Mutating a minibinder against a Geobacillus PIN domain-containing protein

The target is a PIN domain-containing protein from Geobacillus: MNYPSKRNKLQIFYNNSIDRYNEFLSALRQHFHIEFLTTDAYIQDLALAQMRLFQLEAYDALHYAIATYHHYDYFATLDGDFVHALYNQDLDLAPITKIVKIA

The starting binder, our first incumbent: MELIAIRLNLDDDDEDEADEFLELAIEYFVDFANDIRELRRRRRDDDDDDDDDDYYFSDLFDFMANRLSVVIKFERQ

The predicted pose of the binder on its target:
């Protein structure tokens, strides 16, 4: 009994959160040109090197590697732990991508 | 694995315009993050068992974090 009730609450939570995510993307597209960048084998190897250098989790290292490979100016993340990891490193040797903490 | 990329087209080297677009993009991300946190708080208020809520939020967060890190590039003319 309780398990089906919790699954229904989970469905509602996921549906609402996904709807808010899609609204967020729609709002961004109204003001900005959005692309979705992906990885390849070279970028994945770069991410492994960045894990060694900055002790980033793999997910964060892949995002940072994508950003640096494509020479983007700013990297915005909602993960405060990610910002602390990079901020406490000597990033003067890092690519031109700048780190901006959001929330 | 995908990353959201924003390109800003600037006709000249105007740092004030670039800062305004960056602040707007950050505002949308902060508003979205607050919306998700509010949805999580409402579930916790309805249910004192937050172990299940933390697990479900982690799954959704992993999906959205693949899309929540954003790179911004200024395109010069």
């Amino acid at each position: 009994m309780n398990y089906p009730s919790k699954r229904n609450k989970l469905q509602i939570f996921y549906n609402n959160s996904i709807d808010r995510y899609n609204e967020f993307l729609s709002a961004l597209r109204q003001h900005f040109h959005i692309e979705f960048l992906t990885t390849d084998a070279y970028i994945q190897d770069l991410a492994l090197a960045q894990m060694r250098l900055f002790q980033l989790e793999a997910y964060d290292a892949l995002h940072y590697a994508i950003a640096t490979y494509h020479h983007y100016d700013y990297f915005a993340t909602l993960d405060g732990d990610f910002v602390h990891a990079l901020y406490n490193q000597d990033l003067d040797l890092a690519p031109i991508t700048k780190i901006v903490k959001i929330a | 694995m995908e990353l959201i990329a924003i390109r800003l087209n600037l006709d000249d080297d105007d740092e004030d315009e670039a800062d305004e677009f960056l602040e707007l993009a950050i505002e949308y991300f902060v508003d979205f993050a607050n919306d998700i946190r509010e949805l999580r708080r409402r579930r916790r208020d309805d249910d004192d068992d937050d172990d299940d809520d933390d697990y479900y939020f982690s799954d959704l967060f992993d999906f959205m974090a693949n899309r929540l890190s954003v790179v911004i590039k200024f395109e010069r003319q």

All structures and binding effects here are predicted, not measured, and may be mistaken.

Is predicted binding lower or higher after changing the binder's E to M at position 2, F to V at 32 and N to M at 66? Lower. The original residues touch target F36, the R20/Y21/F24 patch and Y59, respectively. The mutant cannot be placed reliably, so we cannot tell which change matters.

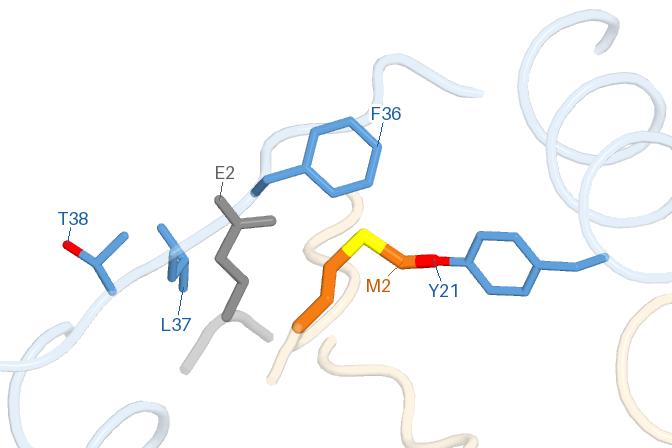
E to M at position 2 near target Y21, F36, L37 and T38, with the old side chain gray, the new orange and the target blue. In every panel, a dashed line is a polar contact in that particular model; some don't hold up in repeat predictions, and the text doesn't count them.

Evaluate F to L at position 32, Y to E at 56 and N to D at 66: better, worse or equivalent? Worse, by prediction. Leucine replaces the ring lying against target Y21 and F24, and acids replace the residues touching target L10 and Y59. No trustworthy complex emerges to show the consequences.

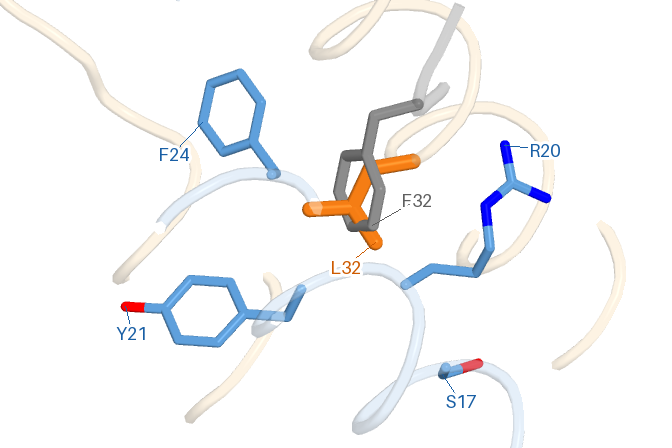
F to L at position 32, with target S17, R20, Y21 and F24.

Could you say whether V to T at position 71 makes the binder attach better? No, it is modelled to attach about as before. Threonine, shaped like valine, still touches target A67 and Y72, and a hydrogen bond to target Y74's backbone may offset lost packing on F75. The incumbent stays.

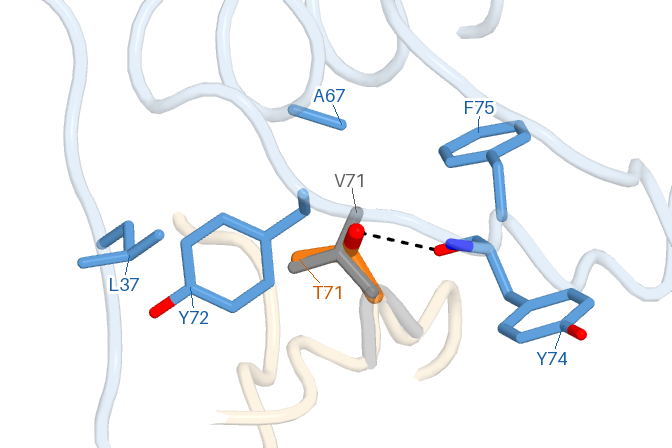
V to T at position 71, with target A67, Y72, Y74 and F75.

Are R to E at position 43 and A to E at 65 predicted to strengthen or weaken binding? Neither, so we keep neither. Position 43 loses target K9 but retains F13, while 65 hardly engages to begin with. New salt bridges from binder D50 and D53 to target K6 may compensate.

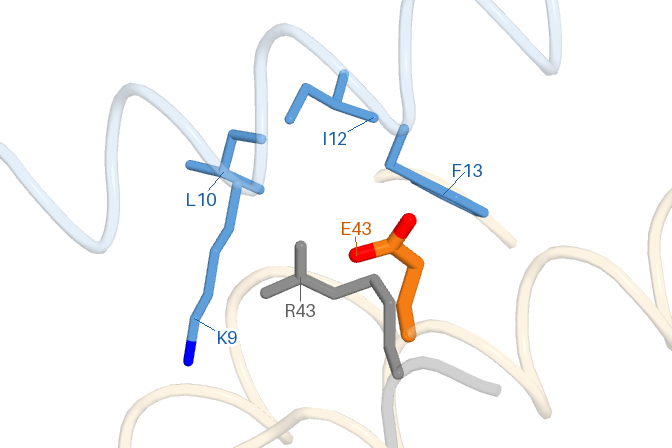
R to E at position 43, with target K9, L10, I12 and F13.

Is binding lower or higher after I to V at position 6, F to W at 21 and L to M at 22? Essentially the same, as computed. Valine loses target L28, tryptophan gains H31, and methionine keeps Y74. These hydrophobic exchanges seem to balance, and the incumbent stands.

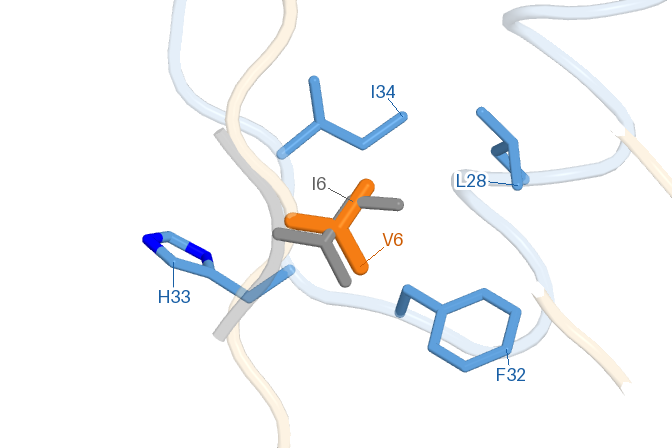
I to V at position 6, with target L28, F32, H33 and I34.

Take I to P at position 26, A to W at 33 and I to F at 72: better, worse or equivalent? A worse predicted binder, with no dependable placement. Proline may disrupt the first helix, tryptophan may crowd target L78, and phenylalanine may disturb strand pairing with target D73 and Y74.

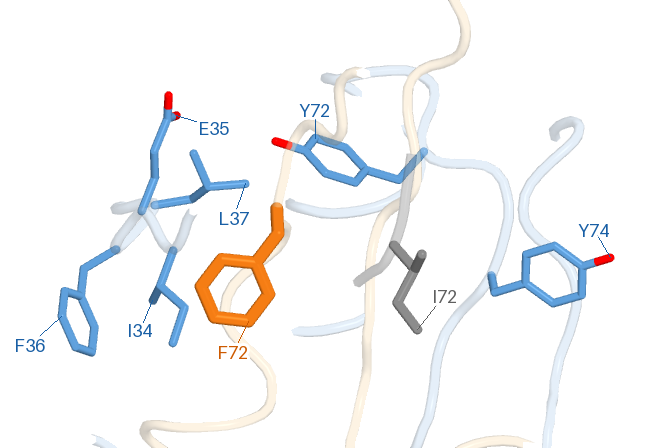
I to F at position 72, overlaid on the incumbent's pose, with target I34 through L37, Y72 and Y74.

Does the binder attach better with Y to E at position 56 alone? No, it is expected to attach about as before. This loop position gives up its contact with target L10, which appears dispensable. We keep the incumbent.

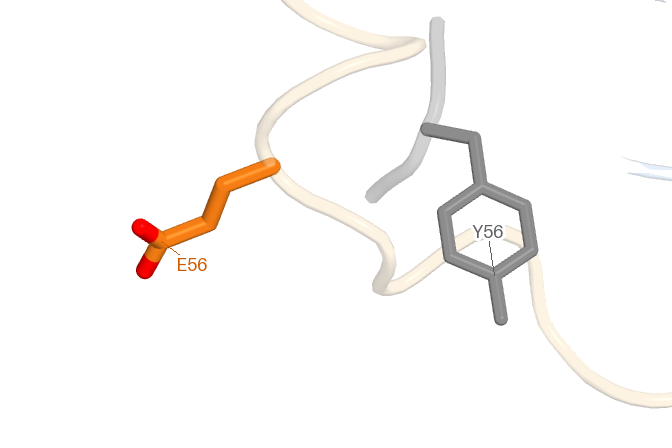
Y to E at position 56, with the old binder overlaid on the new pose and no target residue near enough to draw.

Do F to V at position 32 and L to T at 39 strengthen or weaken binding? They are predicted to weaken it, leaving the pose uncertain. Binder L39 originally rests against target F13 and N16. Every mutant replacing binder F32 has fared worse, suggesting that target R20, Y21 and F24 favor a broad aromatic partner, though that change is never isolated.

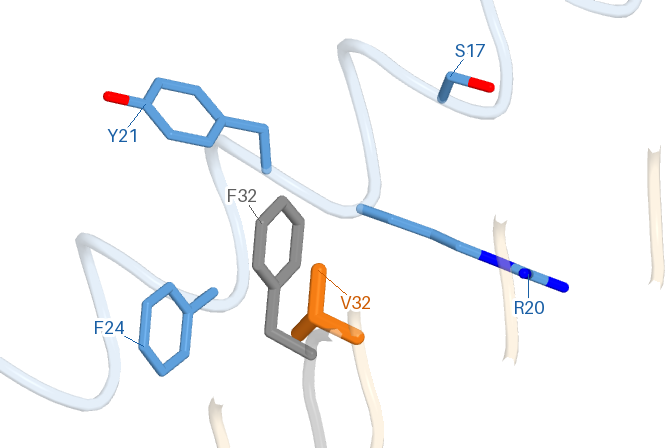
F to V at position 32, with target S17, R20, Y21 and F24.

Is computed binding lower or higher after D to G at position 35? Neither, and the incumbent remains. The salt bridge to target R20 disappears, so it probably contributes little, as is common when water competes for the charges.

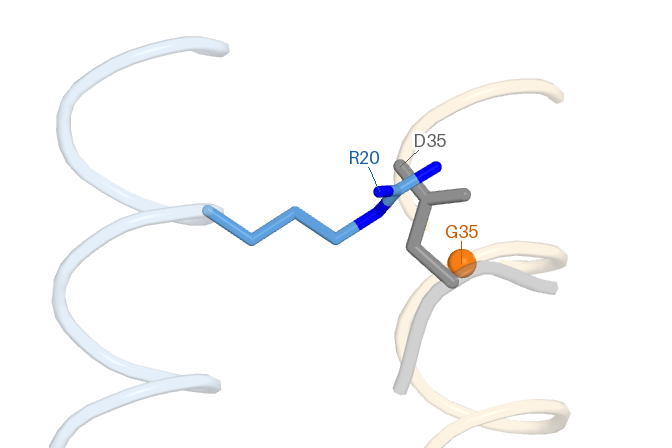
D to G at position 35, with target R20.

Evaluate N to D at position 66 alone: better, worse or equivalent? Better, by prediction, and it becomes the incumbent. The residue leaves target Y59 and only grazes L78 and D79, while binder F63 takes over Y59 and binder F61 meets target S17. The benefit may come from this repacking of the second helix.

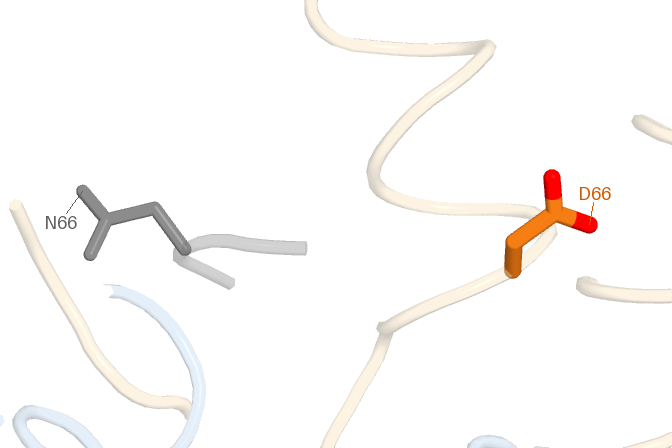
N to D at position 66, with the old binder overlaid on the new pose and no target residue near enough to draw.

Could you say whether L to E at position 24 and D to G at 48 improve attachment? No, the mutant is modelled to attach less well. Position 24 loses target H31, and binder F21 loses target F32. A charge may suit this aromatic patch poorly. Position 48 makes no lasting contact either way, though glycine could loosen its loop.

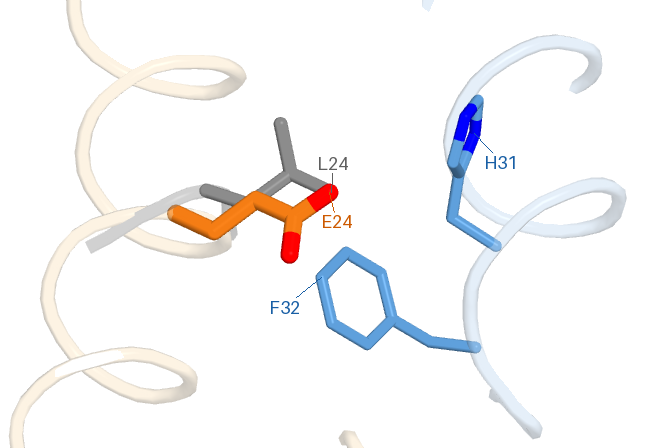
L to E at position 24, with target H31 and F32.

Are R to T at position 7 and R to F at 43 predicted to strengthen or weaken binding? To strengthen it greatly, and both are carried forward. Threonine gives up a salt bridge to target E35 but keeps the backbone bond to H33. Phenylalanine spreads across target K9, L10 and F13, where arginine touches only F13. Added hydrophobic burial and threonine's liking for strands could both contribute.

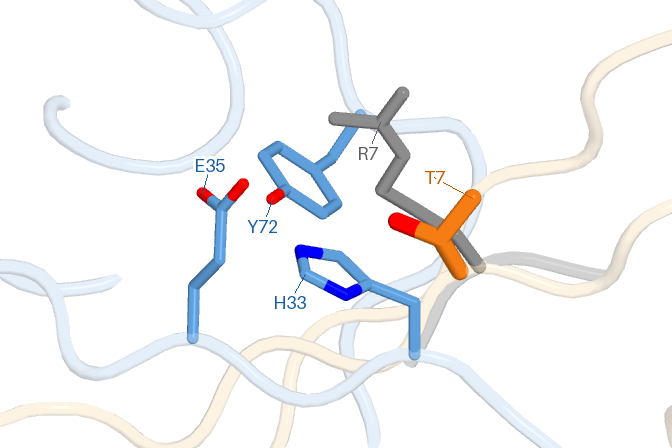
R to T at position 7, with target H33, E35 and Y72.

Is expected binding lower or higher after A to T at position 5, Y to L at 28 and S to T at 69? Far lower. Position 5 gains hydrogen bonds but loses packing on target L37. Position 28 loses target F24 and H31, including a hydrogen bond to the latter, and 69 loses its bond to target T77. Any of these could matter.

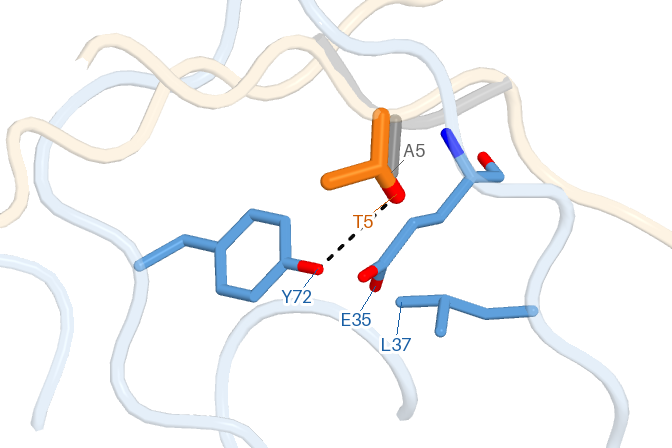
A to T at position 5, with target E35, L37 and Y72.

Consider L to I at position 68: better, worse or equivalent? Far worse, as modelled. This loop residue loses its backbone hydrogen bond with target L78 and leans on Y21 instead, while binder F29 and V30 lose target T97 and I96. Isoleucine branches closer to the backbone, which may disfavor the shape leading into the second strand.

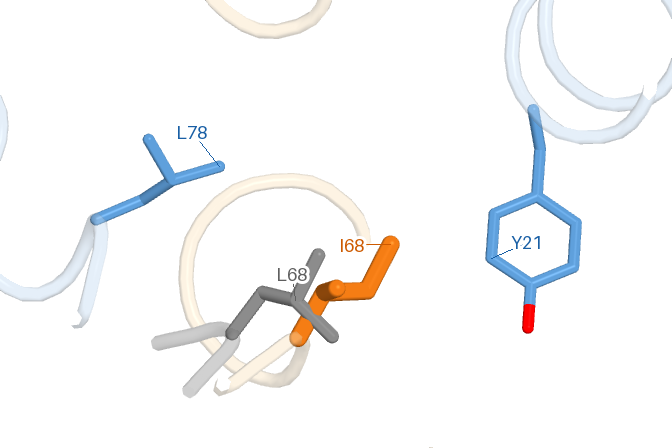
L to I at position 68, with target Y21 and L78.

Does the binder attach better after A to T at position 5 and F to I at 61? No, it is predicted to attach far less well. Both positions keep their partners, so local contacts do not explain it, although the first helix loses target L93, I96 and T97. Threonine at 5 now features in two large drops, making it a suspect without proving it responsible.

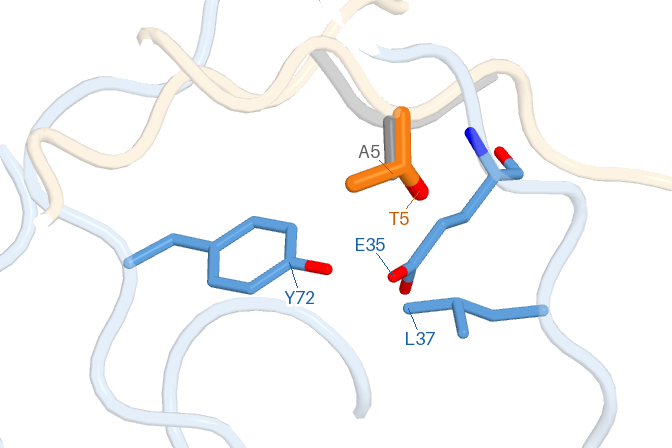
A to T at position 5, beside target E35, L37 and Y72.

Do L to V at position 3, A to E at 18 and Y to E at 56 strengthen or weaken binding? They are predicted to strengthen it, giving a new incumbent. Valine, well suited to strands, preserves contacts with target L37, H63 and I66. Binder E18 adds a hydrogen bond to target Y74, while E56 only brushes target L10 and Y14. The new bond may help, but the credit belongs to the set.

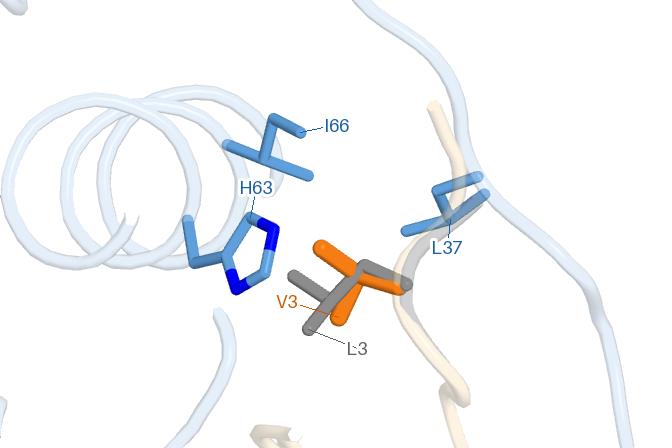
L to V at position 3, with target L37, H63 and I66.

Is predicted binding lower or higher after L to I at position 8, S to T at 69 and V to A at 71? Lower. Position 8 keeps target F32, but 69 loses its hydrogen bond to target H63, and alanine no longer reaches target A67 or F75. Since threonine is tolerated at 71, size may matter there more than polarity.

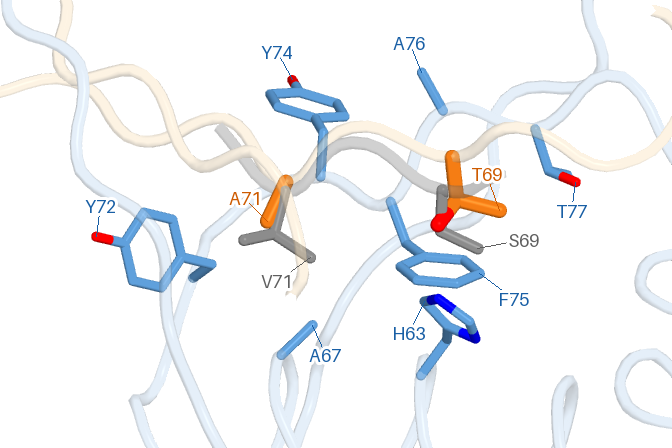
S to T at position 69 and V to A at 71, with target H63, A67, Y72, F75 and T77.

The best design overall, predicted to bind far better than the start, carries V3, T7, E18, F43, E56 and D66: MEVIAITLNLDDDDEDEEDEFLELAIEYFVDFANDIRELRRRFRDDDDDDDDDDYEFSDLFDFMADRLSVVIKFERQ

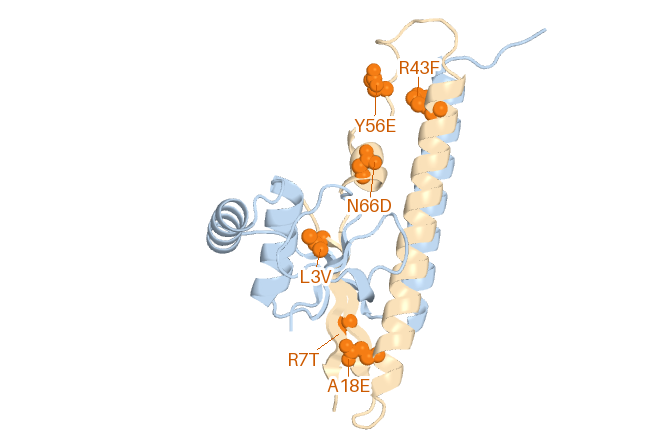
The final complex, with the target pale blue, the binder pale orange and the mutated side chains as orange spheres.

What, then, does this target want? The predictions favor backbone pairing along two binder segments: positions 3, 5 and 7 with target L37, E35 and H33, and positions 68, 70 and 72 with target L78, A76 and D73/Y74. Leucine at 68 has direct support. Alanine at 5, serine at 69 and something valine-sized at 71 are inferred largely from combined mutations.

On the binder's first helix, they favor aromatics at 28 and 32 against target F24 and its neighbors, another at 43 against target L10 and F13, a hydrophobic residue at 24, and possibly glutamate at 18. On the second, they favor aspartate at 66. The salt bridges from binder positions 7 and 35 look expendable. What they discourage is isoleucine at 68 and, less certainly, shrinking the interface aromatics or putting proline in the first helix.